Client: What chemical problem does this site on the ABC transporter ATP-binding protein from Thermoproteus pose?

Consultant: It mixes nonpolar side chains with charged ones, mostly acidic. A binder has to cover the greasy surface without stranding the polar groups beside it.

Client: The target sequence is: MGEHHRPQFPPASLDQVAGLVRVLYAMGGRVDAYKVDEEVEIDLGDLSLAIEAAKALGLVEAEQGDLQLTELGRSWAVGDLDDVKGELGQRLAEMSPFAELLKALRERGEVELKEVEELLCSSGYCDEAAIRRLINWGVRLRLFEVTPDDKVLPAERPKQK

The starting minibinder is: GVEERREKLKKQLEEILNDKELSEDEALVFAKIAISHFFKGLLKDAIKSGKYSAEEILEIKKEFDKERDEEDKKFEEKLKKARAQQ

How do they meet?

Consultant: Mainly through the binder's second helix. Its Val29, Phe30 and Ile33 supply nonpolar packing, while its Lys32 and Lys40 pair with target Asp32 and Asp37. All structures and effects here come from computation, not experiment. Each step is compared with the incumbent, the best design so far.

Client: What does the first step, V29I, H37N, D72F and K73E, do?

Consultant: It underperforms badly in silico and is discarded, with no reliable pose. Binder His37 and Asp72 originally hydrogen-bond to target Asp37 and Tyr34. Losing those bonds may hurt, but no single mutation can be blamed.

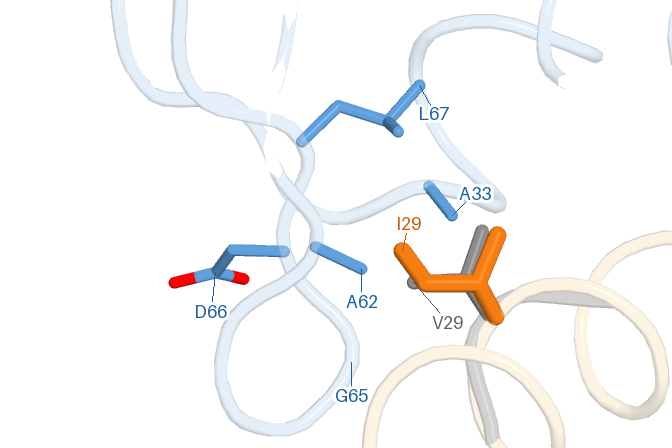
V29I near target Ala33, Ala62 and Leu67, with the old side chain gray, the new one orange and target residues blue. The close-ups each come from a single predicted structure, whose polar contacts are dashed; the discussion ignores those that don't recur across predictions.

Client: And I33K, A34Y, H37F and R68H?

Consultant: Binding is far less likely, by the model, and no dependable complex emerges. Plausibly, lysine puts a charge where binder Ile33 meets target Leu44 and Leu47, while phenylalanine cannot make His37's side-chain hydrogen bonds. The starting design stays.

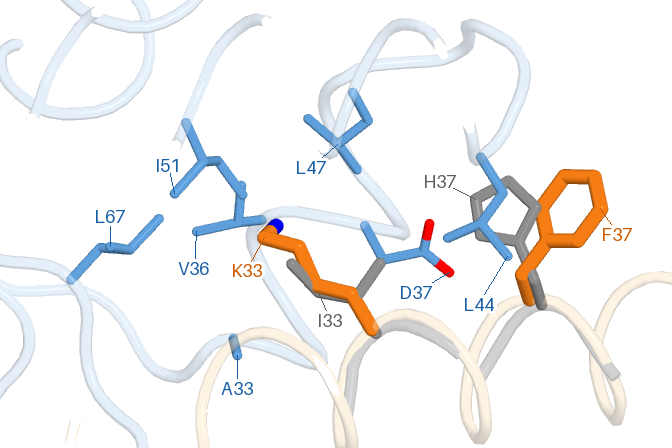
H37F and I33K overlaid on the incumbent's pose, near target Asp37, Leu44 and Leu47.

Client: What about Q12R, in the first helix?

Consultant: It outperforms in silico and becomes the incumbent. The glutamine grazes target Leu44, the arginine grazes Ser48, and binder Ile33 trades target Leu44 for Asp37. Positive charge may suit this acidic surface, but the contacts don't explain the gain.

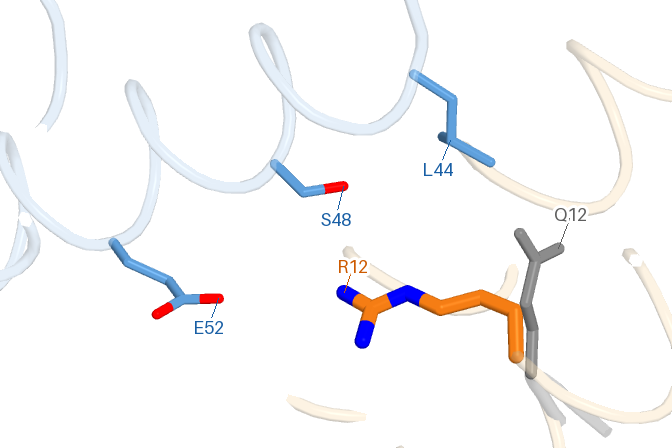
Q12R with target Leu44, Ser48 and Glu52.

Client: How do V29S, F30H, A34I and D72K fare?

Consultant: They greatly underperform in silico, leaving the pose uncertain, and are dropped. Binder Val29, against target Ala62, and Phe30, against Ile51, both turn polar. That could spoil the packing, though the other mutations may contribute.

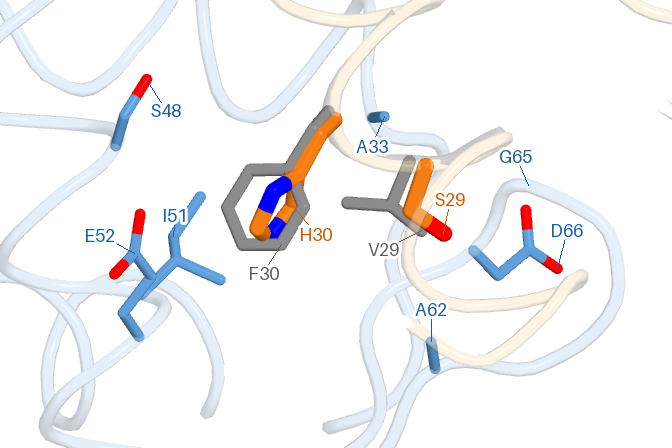
V29S and F30H overlaid on the incumbent's pose, near target Ile51 and Ala62.

Client: What happens with L28Y?

Consultant: It performs about equally in silico and isn't kept. The binder's leucine touches target Gly65, and the larger tyrosine also reaches Gln64, to no evident benefit here.

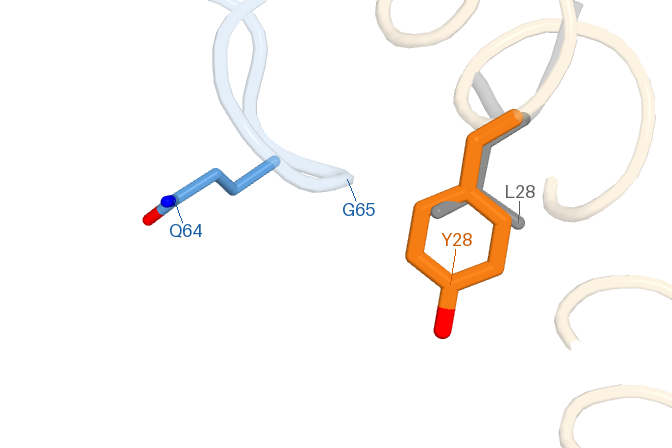
L28Y beside target Gln64 and Gly65.

Client: And F30L?

Consultant: Binding is about as likely, by the model, so the incumbent stands. Leucine covers target Ser48, Ile51 and Glu52 just as phenylalanine does, suggesting the ring is dispensable. Binder Val29 gains contact with target Ile51, while binder Glu26 loses its salt bridge to Lys55.

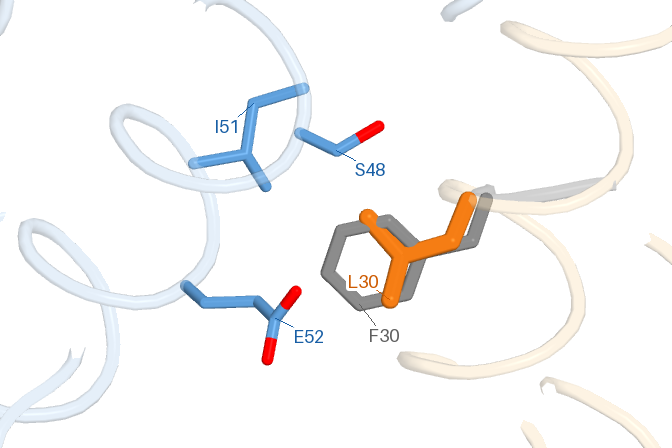
F30L against target Ser48, Ile51 and Glu52.

Client: What does Q85N do?

Consultant: Essentially nothing in silico, and it isn't retained. Neither amide, at the end of the binder's third helix, touches the target consistently.

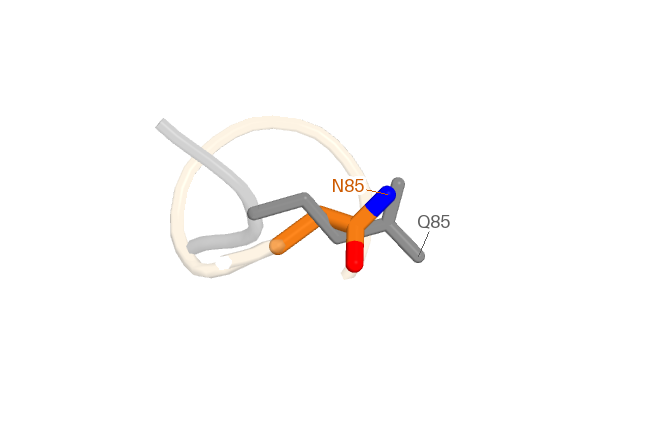
Q85N, with no target residue close enough to draw.

Client: How about V29I alone?

Consultant: It underperforms in silico and is rejected. Beyond valine's contacts with target Ala62 and Gly65, isoleucine touches Ala33, Ile51, Asp66 and Leu67. However, binder Glu26 loses target Ala62, and binder Ile33 swaps target Ala33 for Leu44. The extra carbon may crowd a snug site.

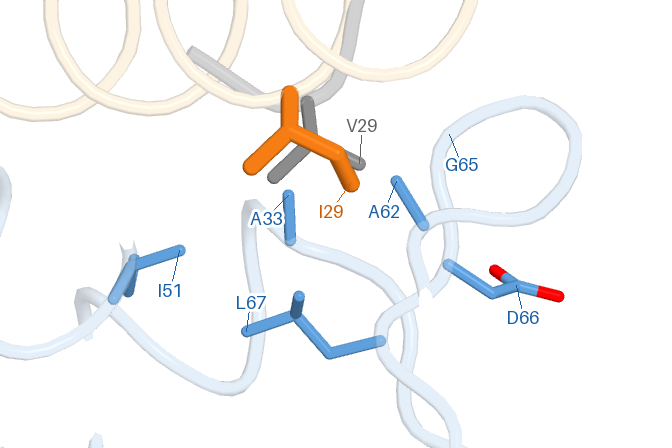
V29I among target Ala33, Ile51, Ala62 and Leu67.

Client: And K40L?

Consultant: By the model, that is much less likely to bind, so lysine stays. Binder Lys40 forms a salt bridge with target Asp37 and a hydrogen bond to its backbone. Leucine can make neither and merely rests against Glu38, which probably explains the loss.

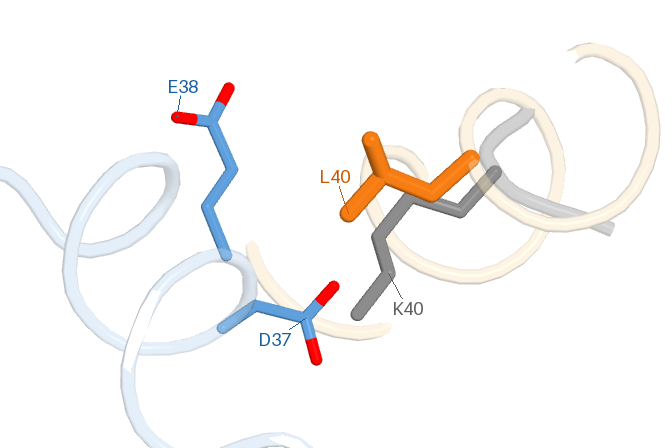
K40L beside target Asp37 and Glu38.

Client: What comes of V29N?

Consultant: It underperforms severely in silico, lacks a trustworthy pose and is set aside. Burying an amide where valine meets target Ala62 and Gly65 probably costs hydrogen bonds to water. Together with the isoleucine result, this suggests a compact, nonpolar site.

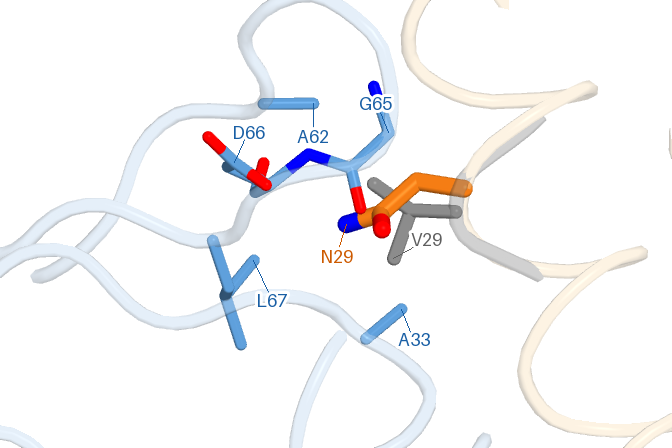
V29N overlaid on the incumbent's pose, near target Ala62, Gly65 and Leu67.

Client: What about G1S, F30L, E71Y and D72A?

Consultant: This combination is more likely to bind, by the model, and all four carry forward. Binder Leu30 keeps phenylalanine's partners, positions 1 and 71 make no lasting contact, and Ala72 gives up a hydrogen bond to target Tyr34. Shedding two acids might ease repulsion from the target, but no mutation can be credited individually.

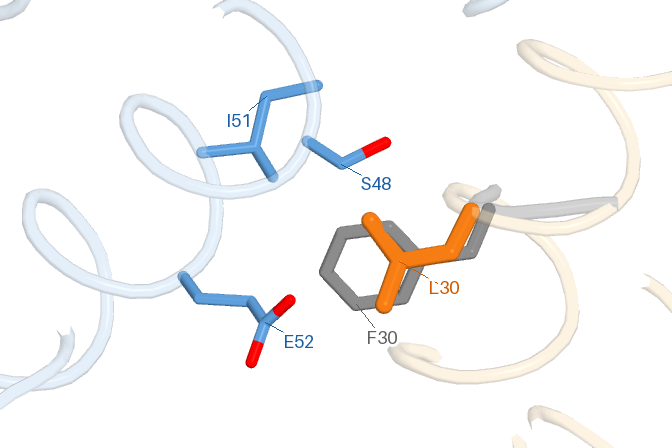
F30L with target Ser48, Ile51 and Glu52.

Client: How does A34P do?

Consultant: It underperforms by a wide margin in silico and isn't adopted. Like the binder's alanine, proline touches target Leu44, but it lacks the backbone NH that a helix needs. Distortion could explain why binder Val29 loses target Ile51 and Leu67, and Leu30 loses Ser48. A new salt bridge from binder Arg12 to target Glu52 doesn't compensate.

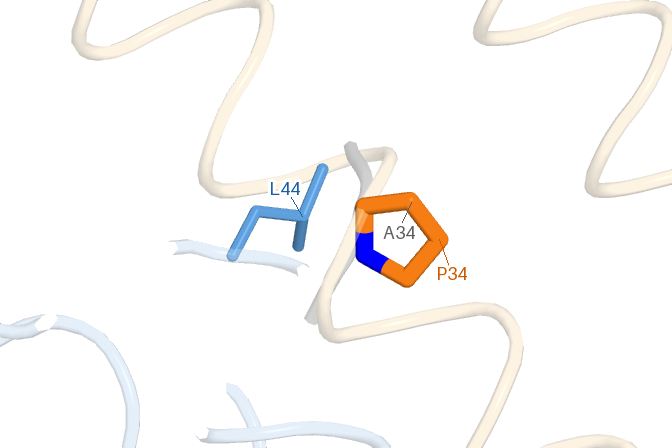
A34P next to target Leu44.

Client: And L28Y on the present incumbent?

Consultant: Here it outperforms in silico and takes over. Tyrosine again adds target Gln64 to Gly65, while binder Val29 loses target Ile51 and binder Arg68 loses a hydrogen bond to Tyr34. Broader coverage of the loop may help, but the contacts don't reveal why it helps only now.

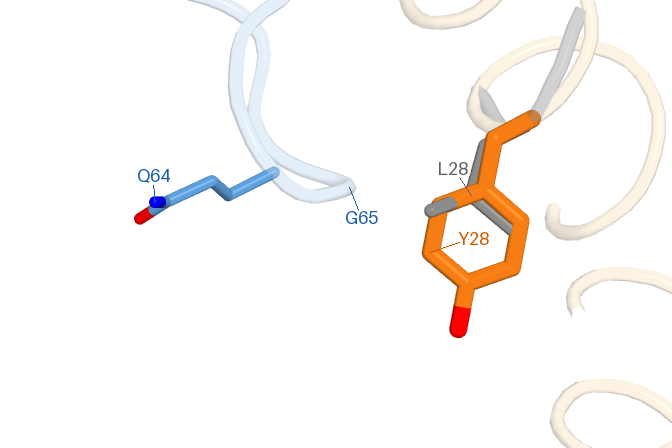
L28Y against target Gln64 and Gly65.

Client: What follows from R12A, E26A, V29I and R68K?

Consultant: A design far less likely to bind, by the model, so none is kept. Binder Ala12 no longer brushes the target, and Ile29 repeats its possibly crowded packing. Binder Ala26 removes a like-charge clash with target Glu52, and Lys68 hydrogen-bonds through backbone to target Tyr34. Reversing Q12R and adding V29I are both suspects, given their earlier solo results.

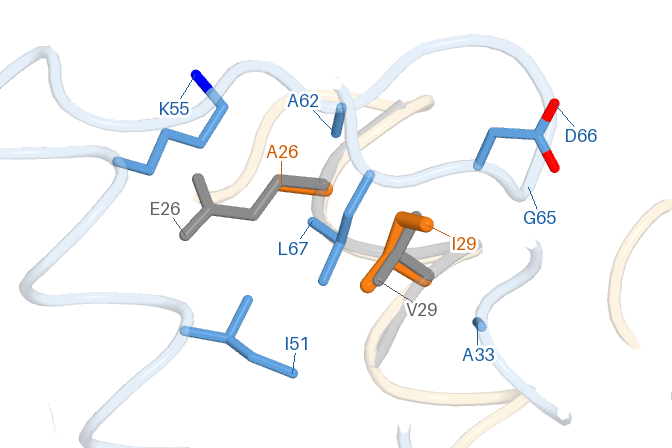
V29I and E26A near target Ile51, Lys55 and Ala62.

Client: What about L30R?

Consultant: In silico it underperforms heavily, and leucine remains. Arginine forms a salt bridge with target Glu52 but abandons Ser48 and Ile51. Binder Glu26 also regains its bridge to target Lys55. Nonpolar coverage apparently matters more here than those ion pairs.

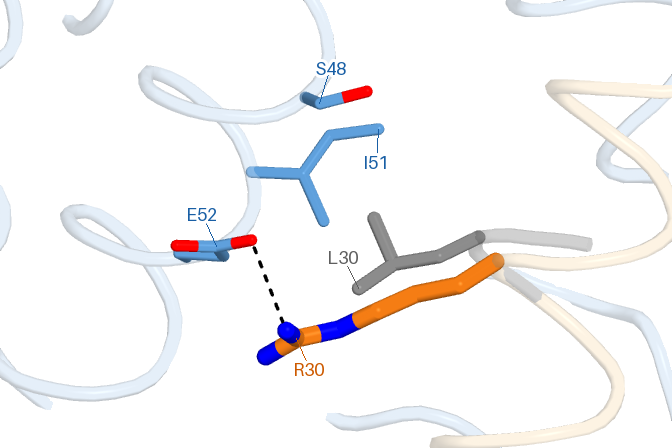
L30R near target Ser48, Ile51 and Glu52.

Client: And K32T?

Consultant: The model makes binding much less likely, so it is rejected. Threonine still touches target Ala33 and Tyr34, but loses lysine's salt bridge to target Asp32 and hydrogen bond to the Gly65 backbone. Both length and charge seem to count.

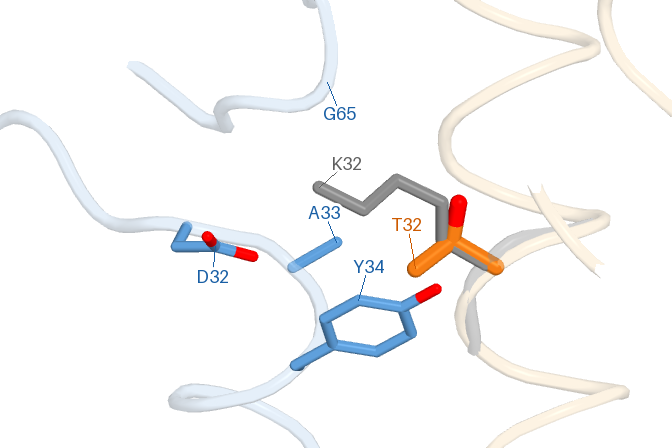
K32T with target Asp32, Ala33, Tyr34 and Gly65.

Client: How do D25A, E26Q, Y28H and D69E fare?

Consultant: They underperform in silico, and the incumbent holds. Binder Ala25 loses target Glu63 and a hydrogen bond to the Gln64 backbone, while His28 also loses Gln64. That looser hold on the loop may outweigh Gln26 relieving repulsion from target Glu52, Glu69 contacting Tyr34, and a new salt bridge from binder Arg68 to target Glu38.

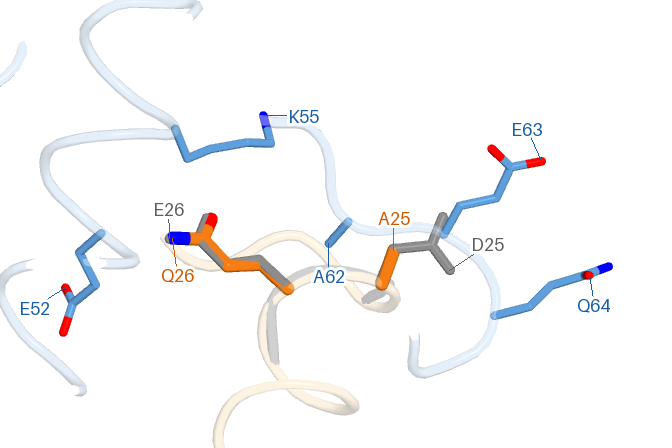
E26Q and D25A near target Glu52, Lys55, Glu63 and Gln64.

Client: Which design comes out best overall?

Consultant: The one carrying G1S, Q12R, L28Y, F30L, E71Y and D72A. It far outperforms the start in silico, with a confidently predicted interface: SVEERREKLKKRLEEILNDKELSEDEAYVLAKIAISHFFKGLLKDAIKSGKYSAEEILEIKKEFDKERDEYAKKFEEKLKKARAQQ

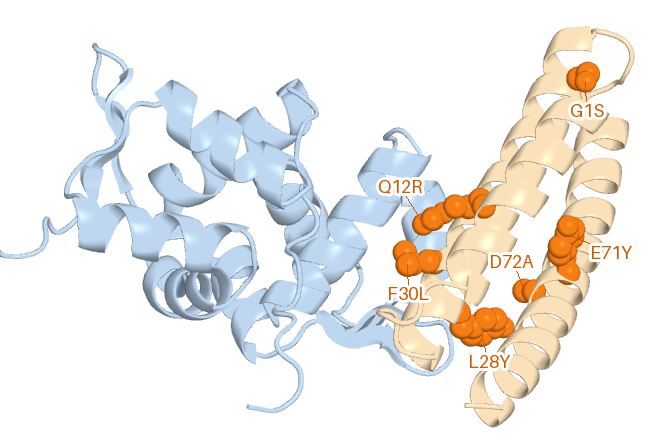
The final complex, target pale blue and binder pale orange, with side chains that differ from the start as orange spheres.

Client: So what does this target want?

Consultant: The predictions favor an intact binder helix with a nonpolar center: valine at 29 against target Ala62, Gly65 and Leu67, and leucine or phenylalanine at 30 over Ile51. Around it, they favor lysines at binder positions 32 and 40, paired with target Asp32 and Asp37. Binder Arg12 helps, as does Tyr28 in the later background.

The best design also keeps Ile33 against target Leu47 and Ile51, Ser36 and His37 hydrogen-bonded to target Asp37, and Asp25 bonded to the target's Gln64 backbone, though none is tested alone.

The predictions argue against extra bulk or polarity at binder position 29, arginine at 30, proline at 34, and giving up either lysine's salt bridge.